Student: The target is the transcription regulator TrmB N-terminal domain-containing protein: MTDELIIKTFESVGIPKMQTTVYLDLLKNKESTATEIAKRTKMHRANVYDLLTKLKERNLIYLSNQEGKQIFSALSTDLIINEEKEKLENLKSAMSYIKTTFISDEIPKVYTLEGLNAVKSLLLGLLEKESELWIYGLAENESIVKIFNEKVMHSFHIERIKKKIGLKMLFYKIPHEEVKTLSSLKFTEARILPKNQQSKNSQITQIVCDSAVYITLWVDPIYTIVIENKIIAKEYIDLYKILWDHSQKII

The starting minibinder is: MSPRYKKVLKFTLYLAEAKAEGDEPLVKLIQQYLKNMYPIVEASDDSEDTKKKTFALFKIAREIAKRN

Folding the sequences together gives this model.
């Protein structure tokens, strides 16, 4: 490696050419006075003192007093290397924060789907997430009861149970008998809100996994609002746990 | 083998497992699935040989469900 390449490399880390020249002189010649450095580098002594002051501020040299003379010595370049490593780690941390805060795939994906076939497709897709499922406000609408008796719903629960995926169902009021029989399955629990909080009039079913919230409005046509976001899903799960803890078993 | 045959076979195996474990709620749920699959297999474009094999699975599933 040539001295020119060394000088350029040090410039890239914020050490000017003249400081590097003095630093290299001290590495080559060891302990030296400012007068000795000035003679070897052919610099004015005052300039050498200024450069030595800058190098000392950067912890690249140290000063000792030997018999009334100021003696300068070079410190290891490892300090420069460690300083650059720390800057890199700080930049990595800042970029990670930026990605999670502003540019991350944590930006919510919010969209609406229409129709019953969309609902069925979303339920089958939940098996791939392998996340515990929360259902809130399961409506008593006759169409919903019929859907629960369809082949696709039977296979959904069978596959869910074989995958050991838990389902917690929270009802507005005592559900239809066929919905209640689901609670006899493994990995399946059902509760009802306290009597003073029960409602007769719900047209909304909410399903939450660890990464998404699904809000189905049982009107004509059926709409499902999908919110794909882990932070939002977690907030919904935390709310449902509070309601669950205050709810009663249906069996 | 057709998708229908594969599904009926898989759920017949699930039925046998659930029955051996004494999981009667799951047995009933699997029986409902297979009951709903029967007319789908019958109306399908599967070959007659495939349909015969699939109907044999439905018969086996009924016998498994009857066991104590």
């Amino acid at each position: 490696m040539t001295d020119e390449l060394i000088i350029k490399t040090f410039e890239s880390v914020g050490i000017p050419k003249m400081q590097t020249t003095v630093y290299l002189d001290l590495l080559k010649n060891k302990e030296s006075t400012a007068t000795e450095i000035a003679k070897r580098t052919k610099m004015h002594r005052a300039n050498v003192y200024d450069l030595l002051t800058k190098l000392k501020e950067r912890n690249l040299i140290y000063l000792s007093n030997q018999e009334g003379k100021q003696i300068f010595s070079a410190l290891s370049t490892d300090l420069i290397i460690n300083e650059e490593k720390e800057k890199l780690e700080n930049l990595k941390s800042a970029m990670s924060y930026i990605k999670t805060t502003f540019i991350s795939d944590e930006i919510p994906k919010v969209y609406t789907l229409e129709g019953l076939n969309a609902v069925k497709s979303l339920l089958l897709g939940l098996l791939e997430k392998e996340s515990e499922l929360w259902i809130y406000g399961l409506a008593e609408n006759e169409s919903i009861v019929k859907i629960f008796n369809e082949k696709v719903m039977h296979s959904f629960h069978i596959e869910r149970i074989k995958k050991k995926i838990g389902l917690k169902m929270l009802f507005y009021k005592i559900p239809h008998e066929e919905v209640k029989t689901l609670s006899s399955l493994k990995f399946t629990e059902a509760r009802i809100l306290p009597k003073n909080q029960q409602s007769k009039n719900s047209q909304i079913t909410q399903i939450v996994c660890d990464s998404a919230v699904y809000i189905t409005l049982w009107v004509d046509p059926i709409y499902t609002i999908v919110i794909e976001n882990k932070i939002i899903a977690k907030e919904y799960i935390d709310l449902y746990k509070i309601l669950w803890d205050h709810s009663q078993k249906i069996i | 083998m057709s998708p229908r045959y594969k599904k009926v076979l898989k759920f017949t195996l699930y039925l046998a497992e659930a029955k051996a474990e004494g999981d009667e709620p799951l047995v009933k749920l699997i029986q409902q699935y297979l009951k709903n699959m029967y007319p789908i297999v019958e109306a399908s474009d599967d070959s007659e040989d495939t349909k015969k094999k699939t109907f044999a699975l439905f018969k086996i599933a009924r016998e498994i469900a009857k066991r104590n």

Tutor: Every structure and binding effect here is predicted by computation, not measured.

Student: What does F11Y+Q31M do? In the binder's first helix, Phe11 rests on the target's Ser155, Ile158 and Glu159. Gln31, in the second, has no stable contact.

Tutor: The pair is predicted to be beneficial and becomes the best design so far. Tyr11 keeps that packing and adds hydrogen bonds to Ser155 and Glu159, although binder Tyr14 loses its own to Glu159. Met31 makes no lasting contact, so the new hydroxyl is the likelier cause.

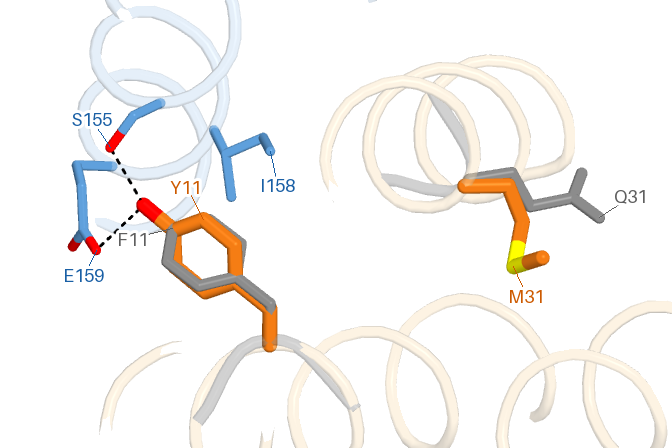
F11Y+Q31M with target Ser155, Ile158 and Glu159; old side chains are gray, new ones orange and target residues blue. These views use one predicted model apiece and draw its polar contacts as dashes; the discussion ignores those that don't recur across predictions.

Student: What about K10M+L26K? Lys10 forms a salt bridge with target Glu159, and Leu26, in the second helix, touches target Ile161.

Tutor: It scores far below the best design so far, with no reliable pose. Losing a charge pair and putting a charge beside isoleucine could both hurt.

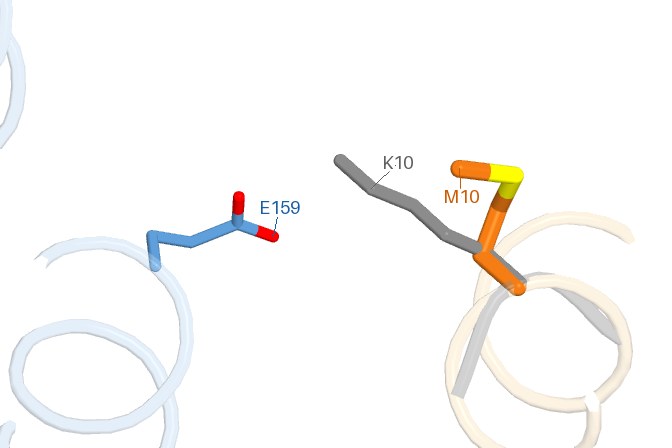
K10M with target Glu159.

Student: And L26V+Q32F? Leu26 meets target Ile161, while Gln32 lies against target His154.

Tutor: This is predicted to be deleterious. Val26 touches Ile161 and target Lys186, Phe32 stays on His154, and binder Asp23 gains a salt bridge to Lys186. These contacts don't explain the drop.

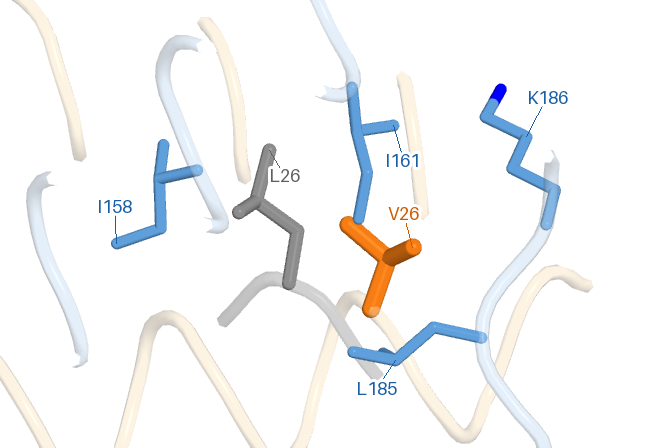
L26V with target Ile158, Ile161, Leu185 and Lys186.

Student: How does E17T+L26F fare? Glu17, in the first helix, pairs with target Lys162, and Leu26 sits on target Ile161.

Tutor: It scores below the best design so far. Phe26 reaches target Ile158 as well, but Thr17 loses the salt bridge, and binder Tyr33 and Ile40 leave target Lys151. The larger ring may shift the binder.

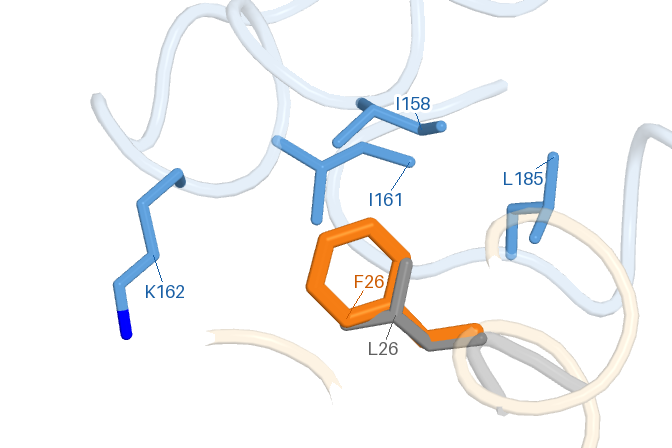
L26F with target Ile158, Ile161, Lys162 and Leu185.

Student: What of Q32K+N36Q, in the second helix? Gln32 contacts target His154, and Asn36 only grazes target Glu150, Lys151 and His154.

Tutor: It is predicted to be beneficial and replaces the best design so far, keeping Tyr11 and Met31. Lys32 still touches His154. Gln36 lies against Lys151 and hydrogen bonds to His154 and the backbone of target Asn149 and Lys151. Its extra methylene probably brings the amide within reach, though Lys32 may contribute.

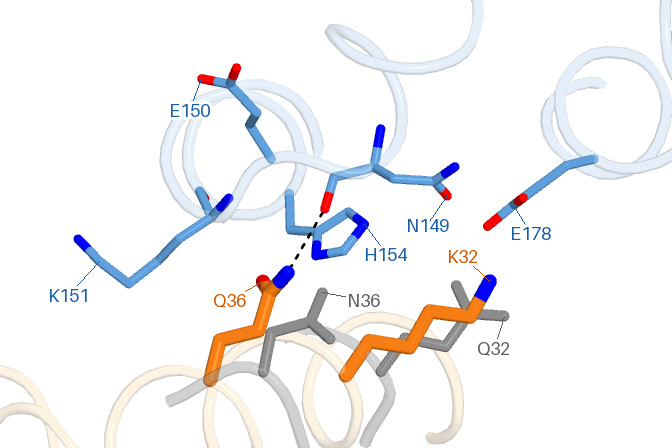
Q32K+N36Q with target Asn149, Glu150, Lys151, His154 and Glu178.

Student: What happens with K6E+Y11I? Lys6 has no regular partner, while Tyr11 hydrogen bonds to target Ser155 and Glu159 and covers Ile158.

Tutor: The pair is predicted to be strongly deleterious. Glu6 finds no partner either, and Ile11 only brushes Ile158 and Glu159. Binder Lys7 and Tyr14 pick up Glu159, but apparently cannot replace the ring and hydroxyl.

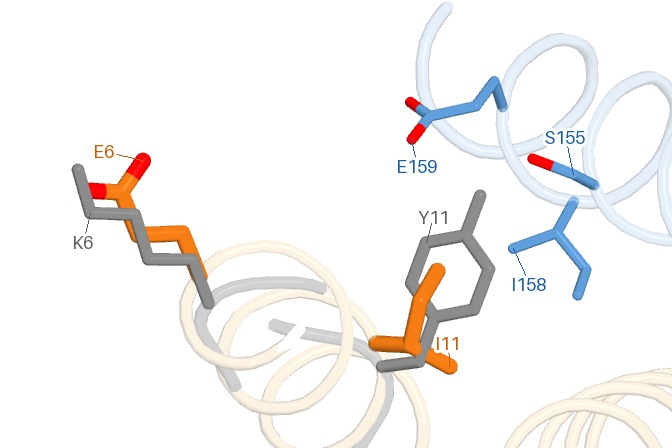
K6E+Y11I with target Ser155, Ile158 and Glu159.

Student: And Y14E+E17D? Tyr14 lies on target Ile158 and Lys162, and Glu17 pairs with that lysine.

Tutor: It scores far below the best design so far. Glu14 bridges to Lys162 but leaves Ile158 and sits near target Glu159, which probably repels it. Asp17 seems too short to keep the salt bridge.

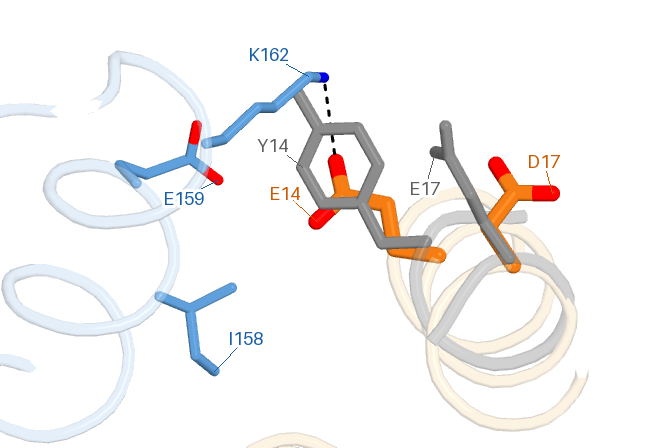
Y14E+E17D with target Ile158, Glu159 and Lys162.

Student: How about Y11R+Q36N? Tyr11 engages target Ser155, Ile158 and Glu159, and Gln36 bonds to target Asn149, Lys151 and His154.

Tutor: The predicted effect is strongly deleterious. Arg11 bonds to Ser155 and pairs with Glu159 but loses the ring's packing, while Asn36 loses the hydrogen bonds. Either loss could be responsible.

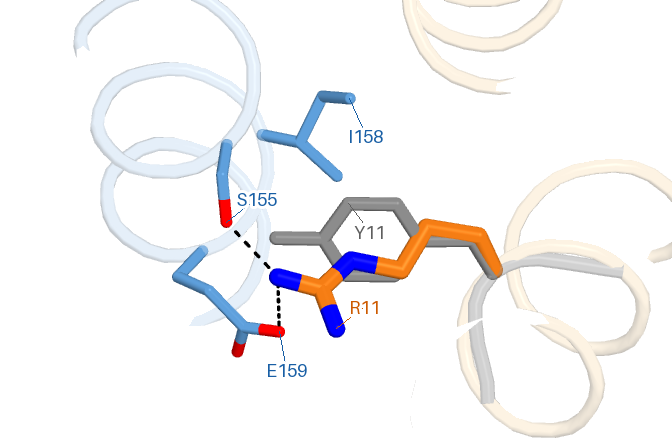
Y11R with target Ser155, Ile158 and Glu159.

Student: What does E17Y+K32S do? Glu17 pairs with target Lys162, and Lys32 leans on target His154.

Tutor: This design scores far below the best so far. Tyr17 holds no contact, Ser32 hardly reaches His154, and binder Glu21 loses its salt bridge to target Lys186. Charge at 17 and length at 32 may both matter.

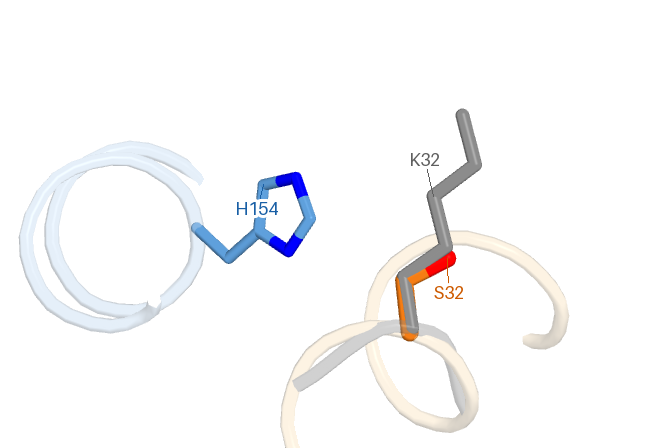
K32S with target His154.

Student: And Y14L+K32L? Tyr14 covers target Ile158 and Lys162, and Lys32 touches target His154.

Tutor: It is predicted to be deleterious. Leu32 keeps His154, but Leu14 retains only Lys162, suggesting that the ring is needed to reach Ile158.

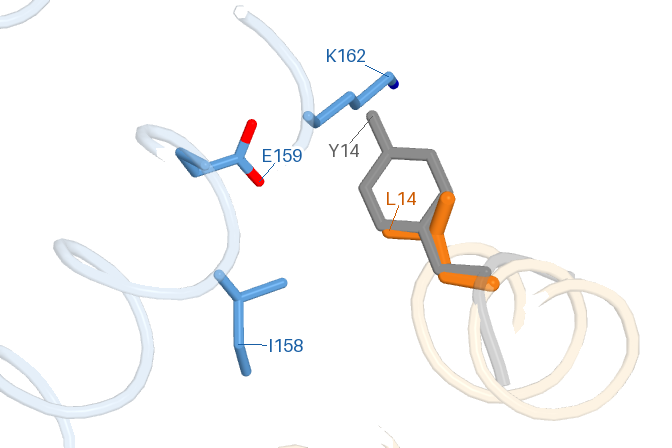
Y14L with target Ile158, Glu159 and Lys162.

Student: What about E21K+L26R? Glu21, in the first helix, pairs with target Lys186, and Leu26 contacts target Ile161.

Tutor: It scores far below the best design so far, and its placement is uncertain. Both mutations add positive charge near target lysines, so repulsion is plausible.

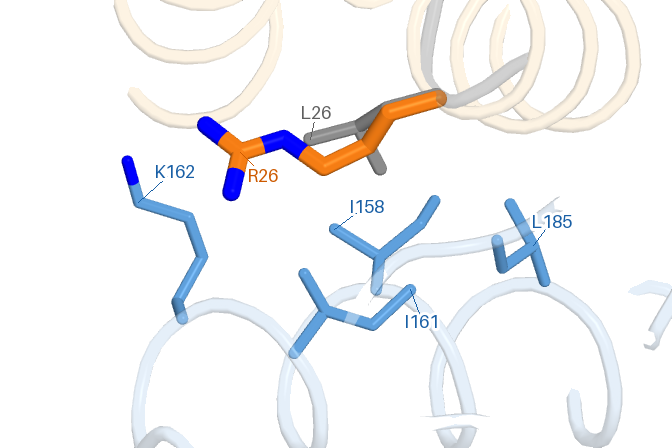
L26R with target Ile158, Ile161, Lys162 and Leu185.

Student: How does Y14E+L29V do? Tyr14 rests on target Ile158 and Lys162, and Leu29, in the second helix, nestles among target His154, His157, Ile158 and Leu185.

Tutor: It is predicted to be strongly deleterious. The shorter Val29 loses His157, and Glu14 again pairs with Lys162 close to Glu159. In both Glu14 designs, binder Tyr11 loses target Ser155, hinting that this acid unsettles its neighbor.

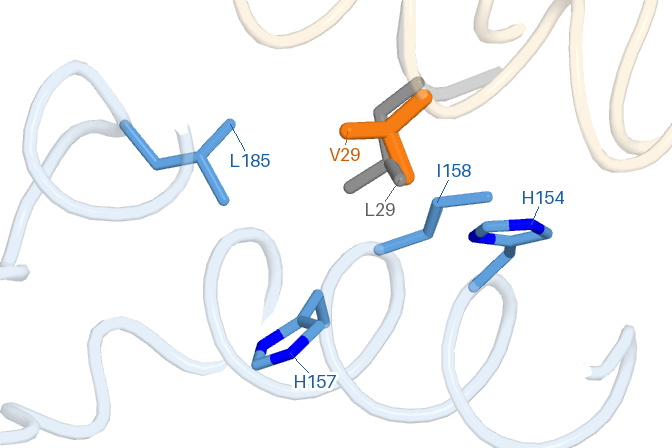
L29V with target His154, His157, Ile158 and Leu185.

Student: And K10F+E17Q? Lys10 and Glu17 form salt bridges with target Glu159 and Lys162, respectively.

Tutor: The result scores far below the best design so far. Neither replacement holds a contact, and the binder's first helix picks up contacts near the target's N-terminus. The two charge pairs may help position that helix.

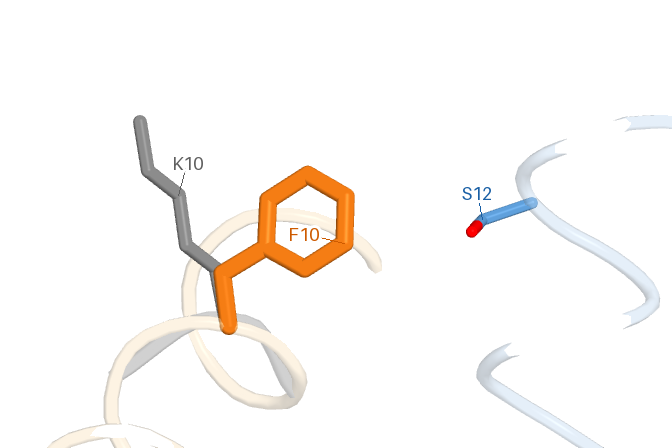
K10F with target Ser12.

Student: What of K7E+Y33H? Lys7 skims target Ser155 and Glu159, while Tyr33 spans target Lys151, His154, Ser155 and Ile158.

Tutor: Together they are predicted to be strongly deleterious. Glu7 pairs with Lys151, and His33 keeps all four contacts and bonds to the Lys151 backbone. Binder Tyr11 loses its bond to Ser155, but the contacts don't readily explain so large a drop.

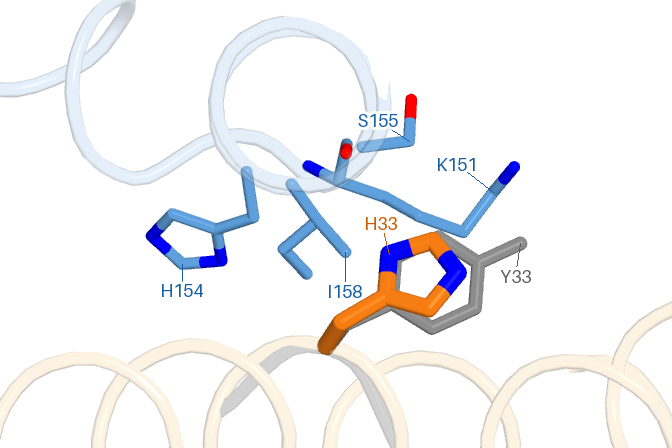
Y33H with target Lys151, His154, Ser155 and Ile158.

Student: What happens with Y11K+L26A? Tyr11 sits on target Ser155, Ile158 and Glu159, and Leu26 on target Ile161.

Tutor: It scores far below the best design so far, without a trustworthy pose. Both mutations remove nonpolar surface that probably helps cover those isoleucines.

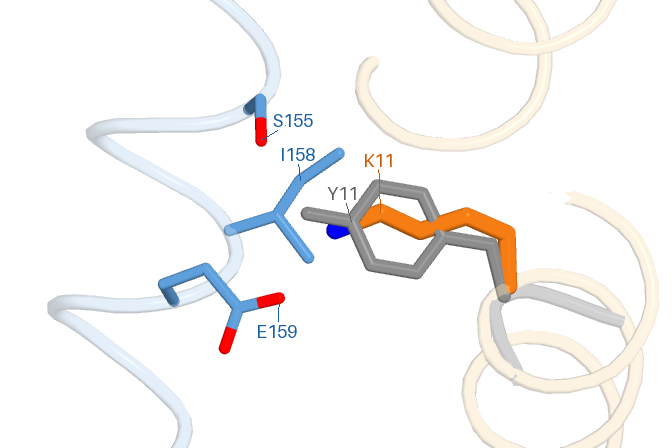
Y11K with target Ser155, Ile158 and Glu159.

Student: And I30V+Q36H? Ile30 touches target Ile158, and Gln36 bonds to target Asn149, Lys151 and His154.

Tutor: This pair is predicted to be strongly deleterious. Val30 still touches Ile158, but His36 keeps only the Asn149 hydrogen bond, and binder Tyr11 loses its bond to target Ser155. A rigid ring may be unable to mimic the flexible amide.

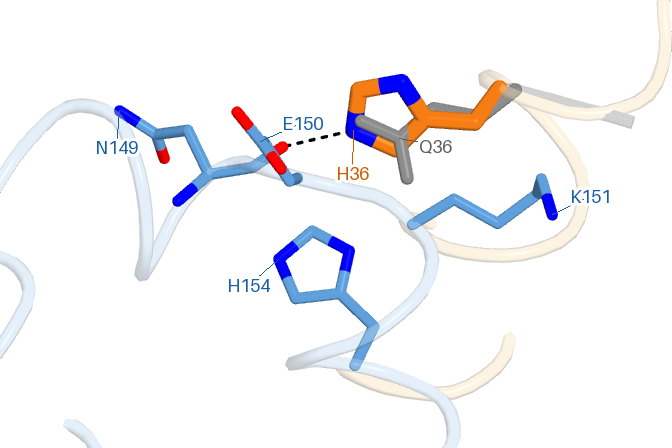
Q36H with target Asn149, Glu150, Lys151 and His154.

Student: How about D23E+L26D? Asp23, in the loop between the helices, touches target Lys186, and Leu26 meets target Ile161.

Tutor: It scores far below the best design so far. Both new acids touch Lys186, and Asp26 leaves Ile161. A carboxylate probably suits that nonpolar spot poorly.

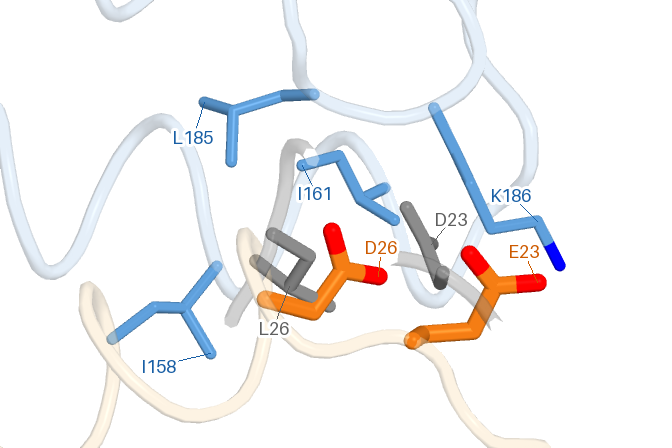
D23E+L26D with target Ile158, Ile161, Leu185 and Lys186.

Student: Which design is best overall?

Tutor: The one carrying F11Y+Q31M+Q32K+N36Q, which scores far above the start and has a confidently predicted interface: MSPRYKKVLKYTLYLAEAKAEGDEPLVKLIMKYLKQMYPIVEASDDSEDTKKKTFALFKIAREIAKRN

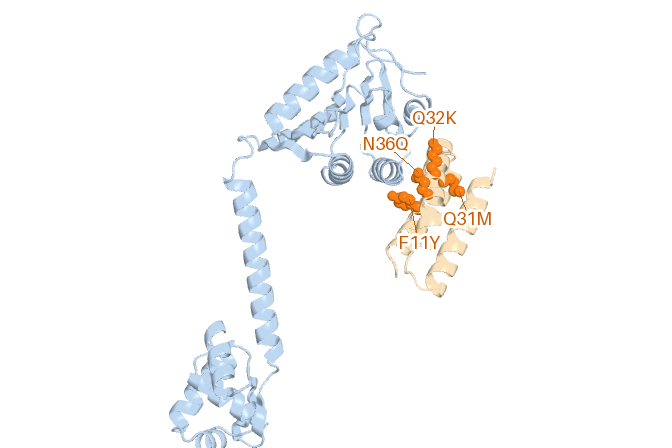
The final complex, with the target pale blue, the binder pale orange and the changed side chains as orange spheres.

Student: What does this target want from a binder?

Tutor: The predictions favor nonpolar cover for the target helix bearing His154, Ile158 and Ile161, supplied by binder Tyr11, Tyr14, Leu26, Leu29, Ile30 and Tyr33. They favor hydrogen bonds from Tyr11 to target Ser155 and Glu159, and from Gln36 to target Asn149, Lys151 and His154, with a long side chain at 32 beside that histidine. Around these, binder Lys10, Glu17 and Glu21 complement target Glu159, Lys162 and Lys186.

They disfavor charge at binder position 26, an acid at 14, losing the ring at 11 or 14, and giving up existing salt bridges. Because the mutations come in pairs, each single-position preference remains an inference.